Nanobody mutations against a Vibrionaceae CSD domain-containing protein

Target, a CSD domain-containing protein from Vibrionaceae: MISHTGIIRSYNPTNRTGLITCDLGGDIRFFGANIASQGQPVSGSLVEFDMDDSSNSLQAVKIRFV

Starting nanobody, numbered sequentially along the chain: EVQLLESGGGEVQPGGSLRLSCAASGFTISYNPMSWYRQAPGKQREWVSTILVIGVTVYAESVKGRFTISRDNAKNTLYLQMSSLRAEDTAVYYCATTLRARRPRASGGPDYWGQGTLVTVKP

Structure prediction before any mutation:
């Protein structure tokens, strides 16, 4: 079980998608439905998350505010 | 006692440059993500930029390519180099950080804030 850390750099509330910049570099997409914490994603928020590559694209899941 | 003290704000013409400083005390900036936020008159406070512990820098789209966040770990000081300034950059700029991640948080936003420094870009 490996978690990753990063910062929400953007979130579009209309289509409920966003990007996280990972602590080690690079961006990963996320969907609002995959936020595990209570509250709304806001640019600048620090997060922990898991990576999920079970679809055709890599995404962040189980996103938790830290 | 944790303190964040911003300086370097002032008036500048469009297209101009300013460098903001944030002197930190009571904690070590290199062990913590450090952020700049800003609040324009009549608007909500918005995130501008963050430097992560390992040195990765992240920017809001509105400032990307014009602002550069950096730090001097020996001086325990965070900087924001602003260039190509526009009227919409007029705001109070805040230095901010989070030192604790042990309790559930609603947004992951910063716990500690400076007093702010005013940047005015004249038309």
């Amino acid at each position: 079980m490996i978690s990753h850390t990063g910062i929400i750099r953007s979130y579009n509330p209309t289509n409920r998608t966003g990007l996280i910049t990972c602590d080690l570099g690079g961006d990963i997409r996320f969907f609002g439905a995959n936020i595990a914490s209570q509250g709304q994603p806001v640019s600048g928020s620090l997060v922990e998350f898991d990576m999920d590559d079970s679809s055709n694209s890599l995404q962040a899941v189980k996103i938790r505010f830290v | 006692e944790v303190q964040l003290l911003e300086s370097g704000g002032g008036e500048v013409q469009p297209g101009g440059s300013l460098r903001l400083s944030c002197a930190a005390s009571g904690f070590t900036i290199s062990y913590n993500p450090m952020s700049w936020y800003r609040q324009a008159p009549g608007k909500q406070r918005e995130w501008v930029s963050t430097i992560l512990v390992i040195g990765v820098t992240v920017y809001a789209e509105s400032v990307k390519g014009r602002f550069t966040i950096s730090r001097d770990n020996a001086k325990n000081t965070l900087y924001l180099q602003m260039s190509s300034l526009r009227a919409e950059d007029t705001a109070v700029y805040y230095c901010a950080t989070t030192l604790r991640a042990r309790r559930p948080r609603a947004s992951g936003g910063p716990d500690y804030w400076g007093q702010g420094t005013l940047v005015t870009v004249k038309p």

All structures were predicted, and every outcome rests on a score computed for the interface rather than on a measurement.

The starting nanobody served as the template for V58→Y, a mutation in CDR2, where the valine lay against the target's strand residues I7 and T21. This variant was inferior by the score and was set aside. It could not be placed on the target with confidence, so the tyrosine's contacts were unknown. An aromatic ring may have needed more room than the compact valine occupied.

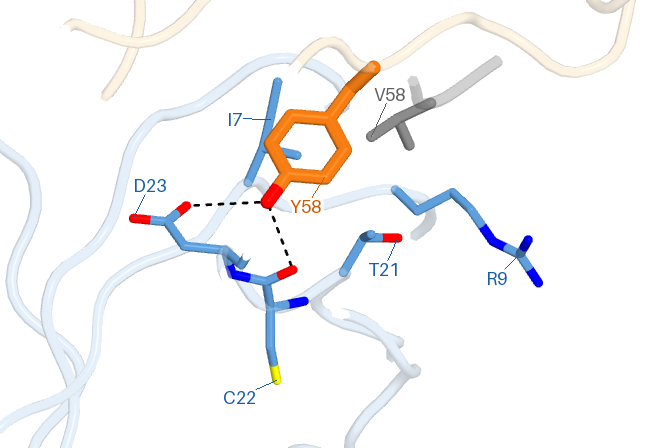
V58→Y near target I7, R9, T21, C22 and D23, with the old side chain in gray, the new one in orange and target residues in blue. These views use one predicted model apiece and draw its polar contacts as dashes; the description keeps to bonds found in a majority of the models.

In CDR3, G108→V added a branched side chain to a glycine whose backbone was hydrogen bonded to that of target L46. By the score, the variant was inferior to the template. No reliable binding mode emerged. Backbone pairing brings two chains close together, and valine plausibly interfered with that approach or with the shape of the loop.

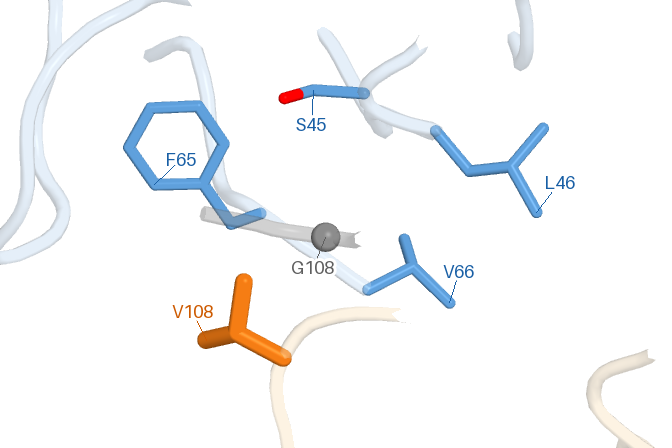
G108→V beside target S45, L46, F65 and V66.

G108→A placed just a methyl group on the same glycine, the backbone partner of target L46. The result was inferior by the score, and the glycine stayed. The predicted complex was again uncertain. That so small an addition mattered suggested either very little space or a backbone conformation that only glycine adopts easily.

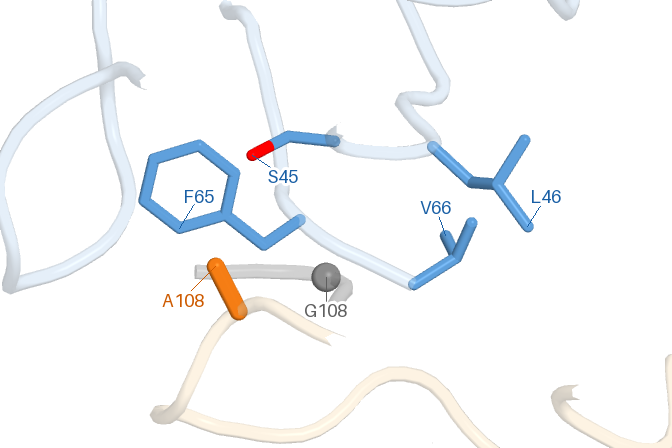
G108→A with target S45, L46, F65 and V66.

G108→L gave that position opposite target L46 a longer side chain, branched farther from the backbone than valine. It proved inferior by the score, with no dependable placement on the target. Since alanine, valine and leucine all fell short, the likely requirement was the absence of a side chain.

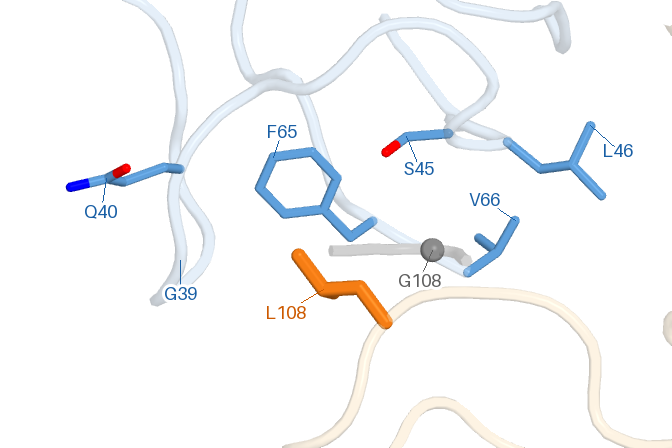
G108→L among target G39, Q40, S45, L46, F65 and V66.

R105→L replaced a CDR3 arginine that rested on the target's terminal V66 and donated a hydrogen bond to its backbone. The score rated this variant inferior, and the template was unchanged. The model was too uncertain to assign contacts to the leucine. Its side chain could not have made the arginine's hydrogen bond, but whether that caused the decline was unresolved.

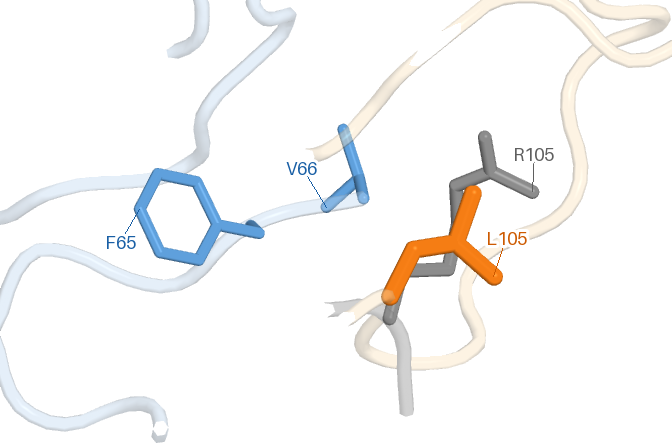
R105→L next to target F65 and V66.

Near the start of CDR3, T98→W put a tryptophan in place of a threonine that only grazed target L46. This variant was far superior by the score and became the template. W98 packed against L46, and the binder's V58 gained a contact with target R9. The broad indole ring probably spanned a gap that threonine left open, covering a hydrophobic side chain on the target's strand.

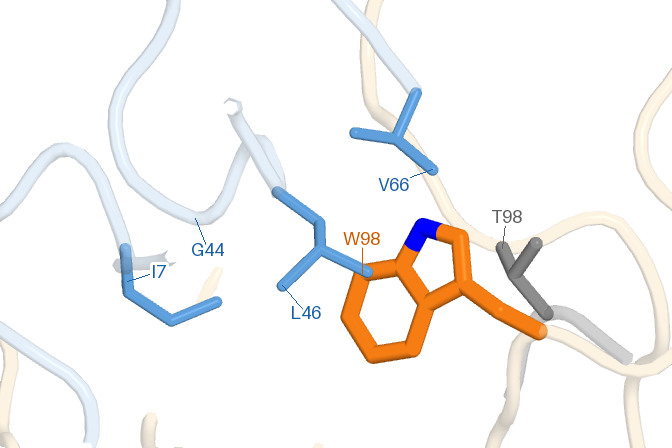
T98→W with target I7, G44, L46 and V66.

On the template carrying W98, T50→M lengthened a CDR2 residue that sat against target I7. The variant was far inferior by the score and was dropped. Its position on the target could not be established. Threonine already reached I7, so the longer methionine may have crowded a closely fitted part of the interface.

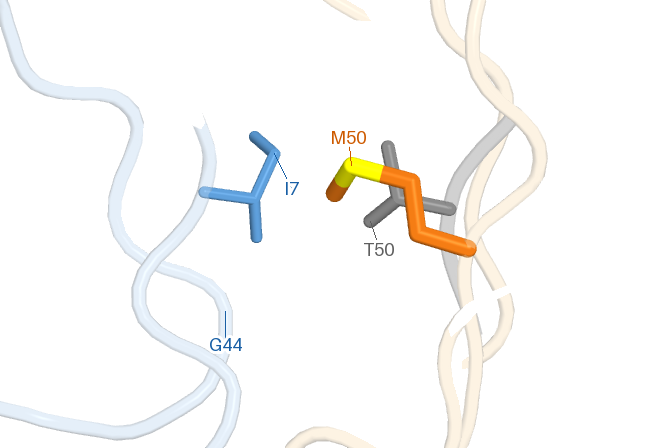
T50→M beside target I7 and G44.

P104→S exchanged a CDR3 proline, which had no consistent contact with the target, for a more flexible serine. By the score the two designs were comparable, and proline was retained. S104 brushed target F65 and V66. The backbone of binder S107 gained a hydrogen bond to target S45, while binder R105 lost its bond to the V66 backbone. The loop seemed to have traded one interaction for another of similar worth.

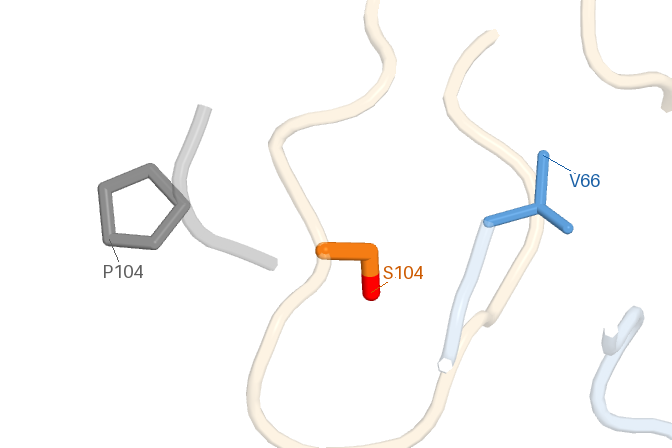
P104→S near target V66, with the old binder superimposed on the new pose.

L52→P altered a CDR2 leucine in contact with target I7 and D23. It came out far inferior to the template by the score, and no trustworthy complex was predicted. Proline has less reach than leucine, lacks a backbone NH and restricts the chain, so it may have both removed packing and distorted CDR2.

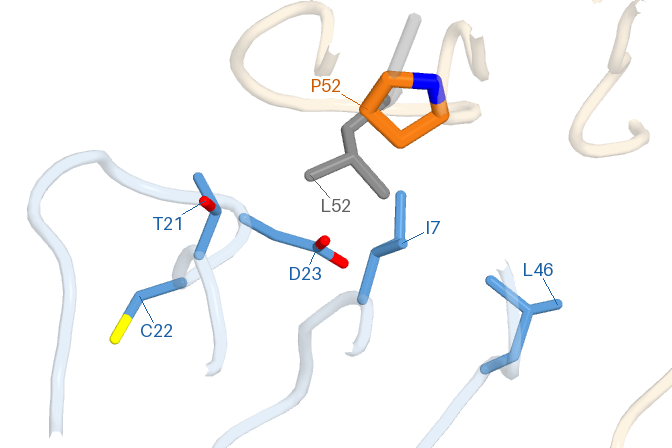
L52→P with target I7, T21, C22, D23 and L46.

Farther along CDR2, V56→Y introduced an aromatic ring where valine touched target G25. The variant was inferior by the score, so valine remained. Tyrosine kept the G25 contact and also reached target T21. These contacts did not explain the decline, and touching more of the target was evidently not enough to improve a design.

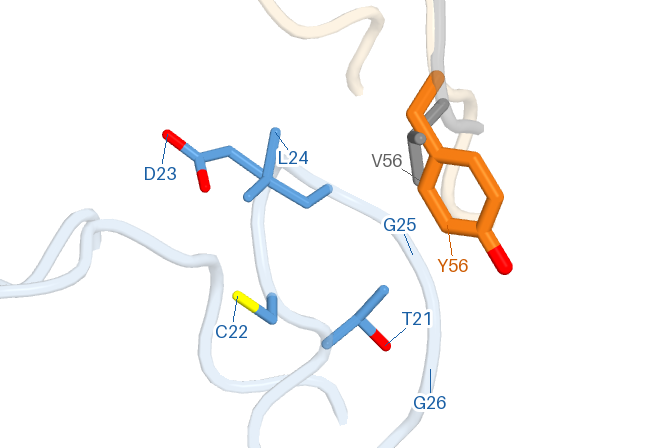
V56→Y alongside target T21, C22, D23, L24, G25 and G26.

W98→I swapped the CDR3 tryptophan lying on target L46 for a smaller, aliphatic residue. The score marked it as far inferior, and W98 was kept. The variant had no well-defined position on the target. Hydrophobic character alone appeared insufficient here: isoleucine, branched near the backbone like the original threonine, lacks the reach and flat face of an indole.

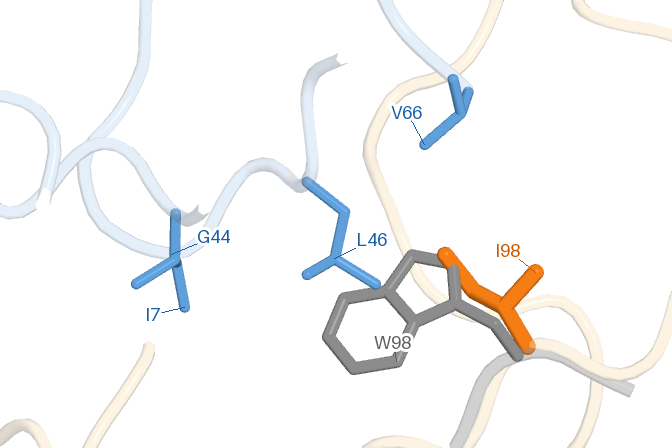
W98→I near target I7, G44, L46 and V66.

A106→M extended a CDR3 alanine that made only glancing contact with target Q38, G39 and F65. This variant was about level with the template by the score and was not adopted. Methionine settled against Q38. A flexible nonpolar chain resting on a polar glutamine probably added too little to make a difference.

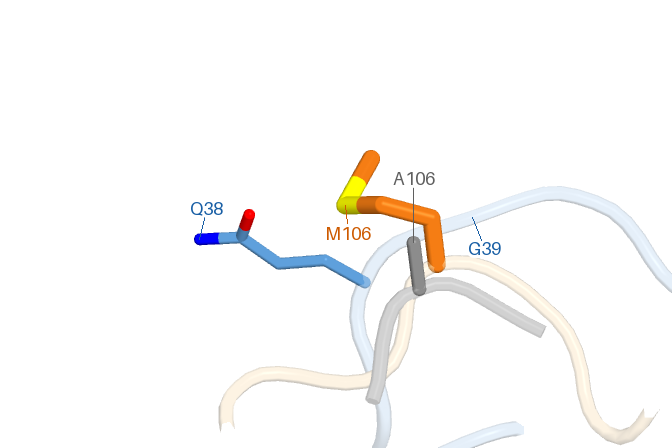
A106→M beside target Q38 and G39.

At the neighboring position, S107→D brought a negative charge to a site where serine lightly touched target F65 and V66. The score was essentially unchanged, as was the template. D107 contacted target V42 and hydrogen bonded through its backbone to target S45. Binder P104 came to rest on target V66, while binder R105 lost both its packing and its hydrogen bond there. As with P104→S, the gains and losses appeared to cancel.

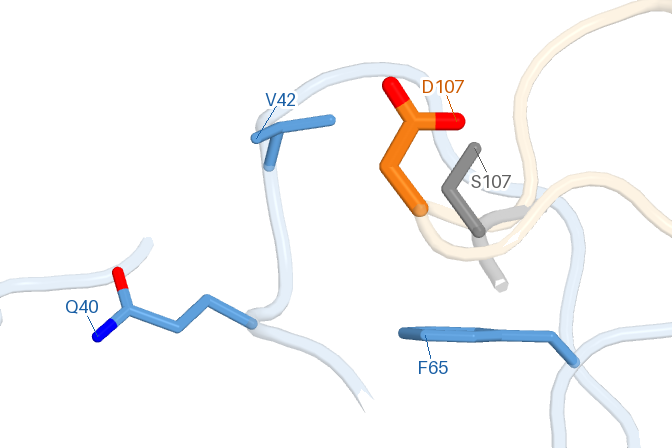
S107→D with target Q40, V42 and F65.

L52→F substituted an aromatic ring for the CDR2 leucine that packed against target I7 and D23. Superior by the score, this variant became the template, carrying F52 together with W98. Phenylalanine preserved the leucine's contacts and added target G6 and C22. Elsewhere in the binder, framework Y37 gained a hydrogen bond to the backbone of target G44, and V56 picked up target D23 and L24 as I54 lost D23. The flat ring likely suited the exposed strand surface at G6, which has no side chain, and may have let the surrounding residues sit more closely.

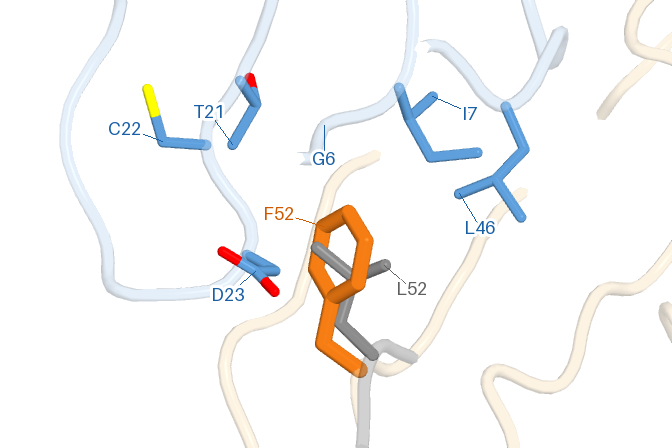
L52→F among target G6, I7, T21, C22, D23 and L46.

R105→Y changed the CDR3 arginine, which in this template lay against target F65 and V66. The variant was superior by the score, and Y105 was carried forward. The tyrosine itself held no persistent contact with the target, but binder G108 gained a backbone-to-backbone hydrogen bond with V66. The benefit was therefore probably indirect, arising from the conformation of the loop. Leucine had been inferior here on an earlier template, so simply removing the charge could not be credited.

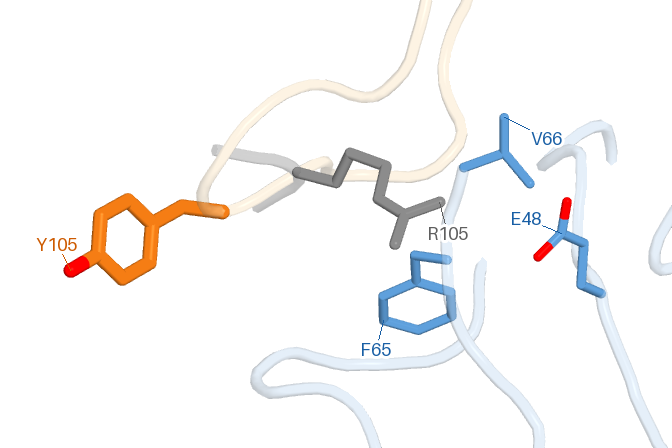
R105→Y near target E48, F65 and V66.

S107→W placed a large ring system where the CDR3 serine skimmed target S45, F65 and V66. By the score it was far inferior, and serine was retained. The W107 backbone formed a hydrogen bond to S45, but the bond between binder G108 and target V66 disappeared. Because the smaller aspartate had been tolerated on an earlier template, the tryptophan's bulk may have shifted the loop away from the end of the target chain.

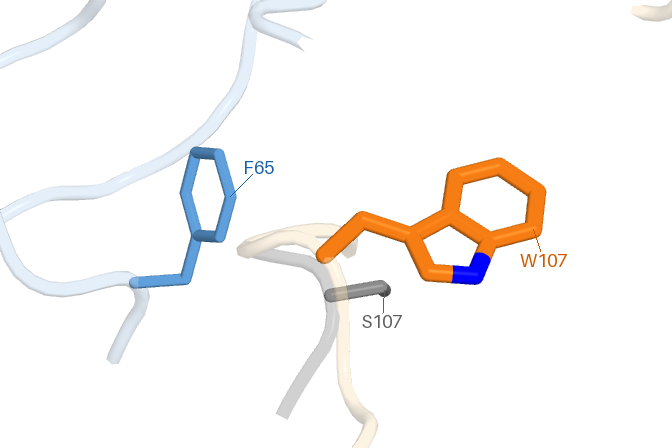
S107→W beside target F65.

W98→T restored the starting threonine in place of the tryptophan, which now covered both I7 and L46 of the target. The reversion was far inferior by the score and was discarded. No convincing arrangement of the complex remained, even with F52 and Y105 present. This implied that those mutations could not stand in for the tryptophan's hydrophobic packing.

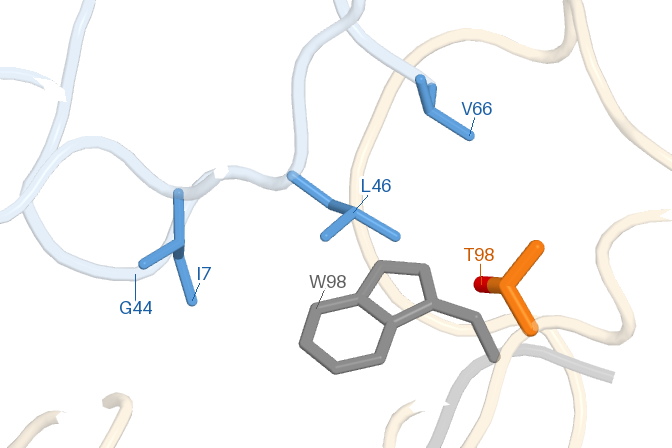
W98→T with target I7, G44, L46 and V66.

The best design overall was L52→F/T98→W/R105→Y. It was far superior to the starting nanobody by the score, and its interface was predicted with confidence.

Final sequence: EVQLLESGGGEVQPGGSLRLSCAASGFTISYNPMSWYRQAPGKQREWVSTIFVIGVTVYAESVKGRFTISRDNAKNTLYLQMSSLRAEDTAVYYCATWLRARRPYASGGPDYWGQGTLVTVKP

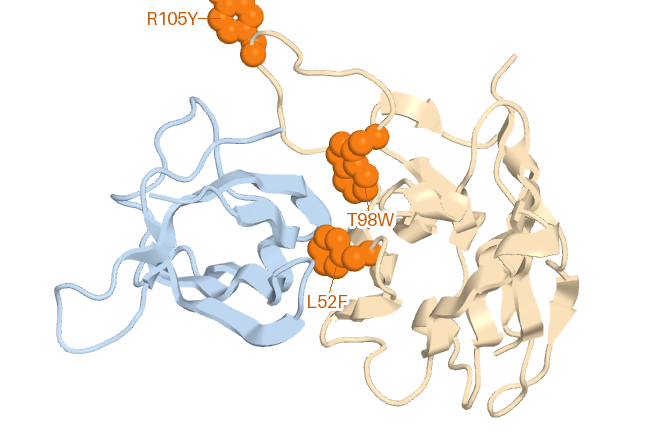
The whole final complex, with the target in pale blue, the binder in pale orange and the side chains of L52→F/T98→W/R105→Y as orange spheres.

The predictions favored a binder that covered the target's hydrophobic strand residues I7 and L46 with well-placed aromatic rings. Binder position 98 mattered most among the gains and called for tryptophan over threonine or isoleucine. Position 52 did best with phenylalanine, lying across target G6, I7, C22 and D23. Around these rings, the compact T50, V56 and V58 were preferred to the larger residues tried. The framework also took part, with W47 against target I7, R9, S43 and G44, and Y37 bonded to the G44 backbone.

In the rest of CDR3, the predictions favored glycine at 108, whose backbone paired with target L46 and V66, a small residue at 107, and tyrosine at 105, apparently for its effect on the loop. The final model also showed a salt bridge from binder R102 to target E48, a hydrogen bond from binder R103 to the V66 backbone, and binder K64 near the like-charged target R9, though none of these binder positions was tested. The mutations at 104 and 106 made little difference. For predicted binding, the changes to avoid were a side chain at 108, a smaller residue at 98, proline at 52, leucine at 105, tryptophan at 107, and added bulk at 50, 56 or 58.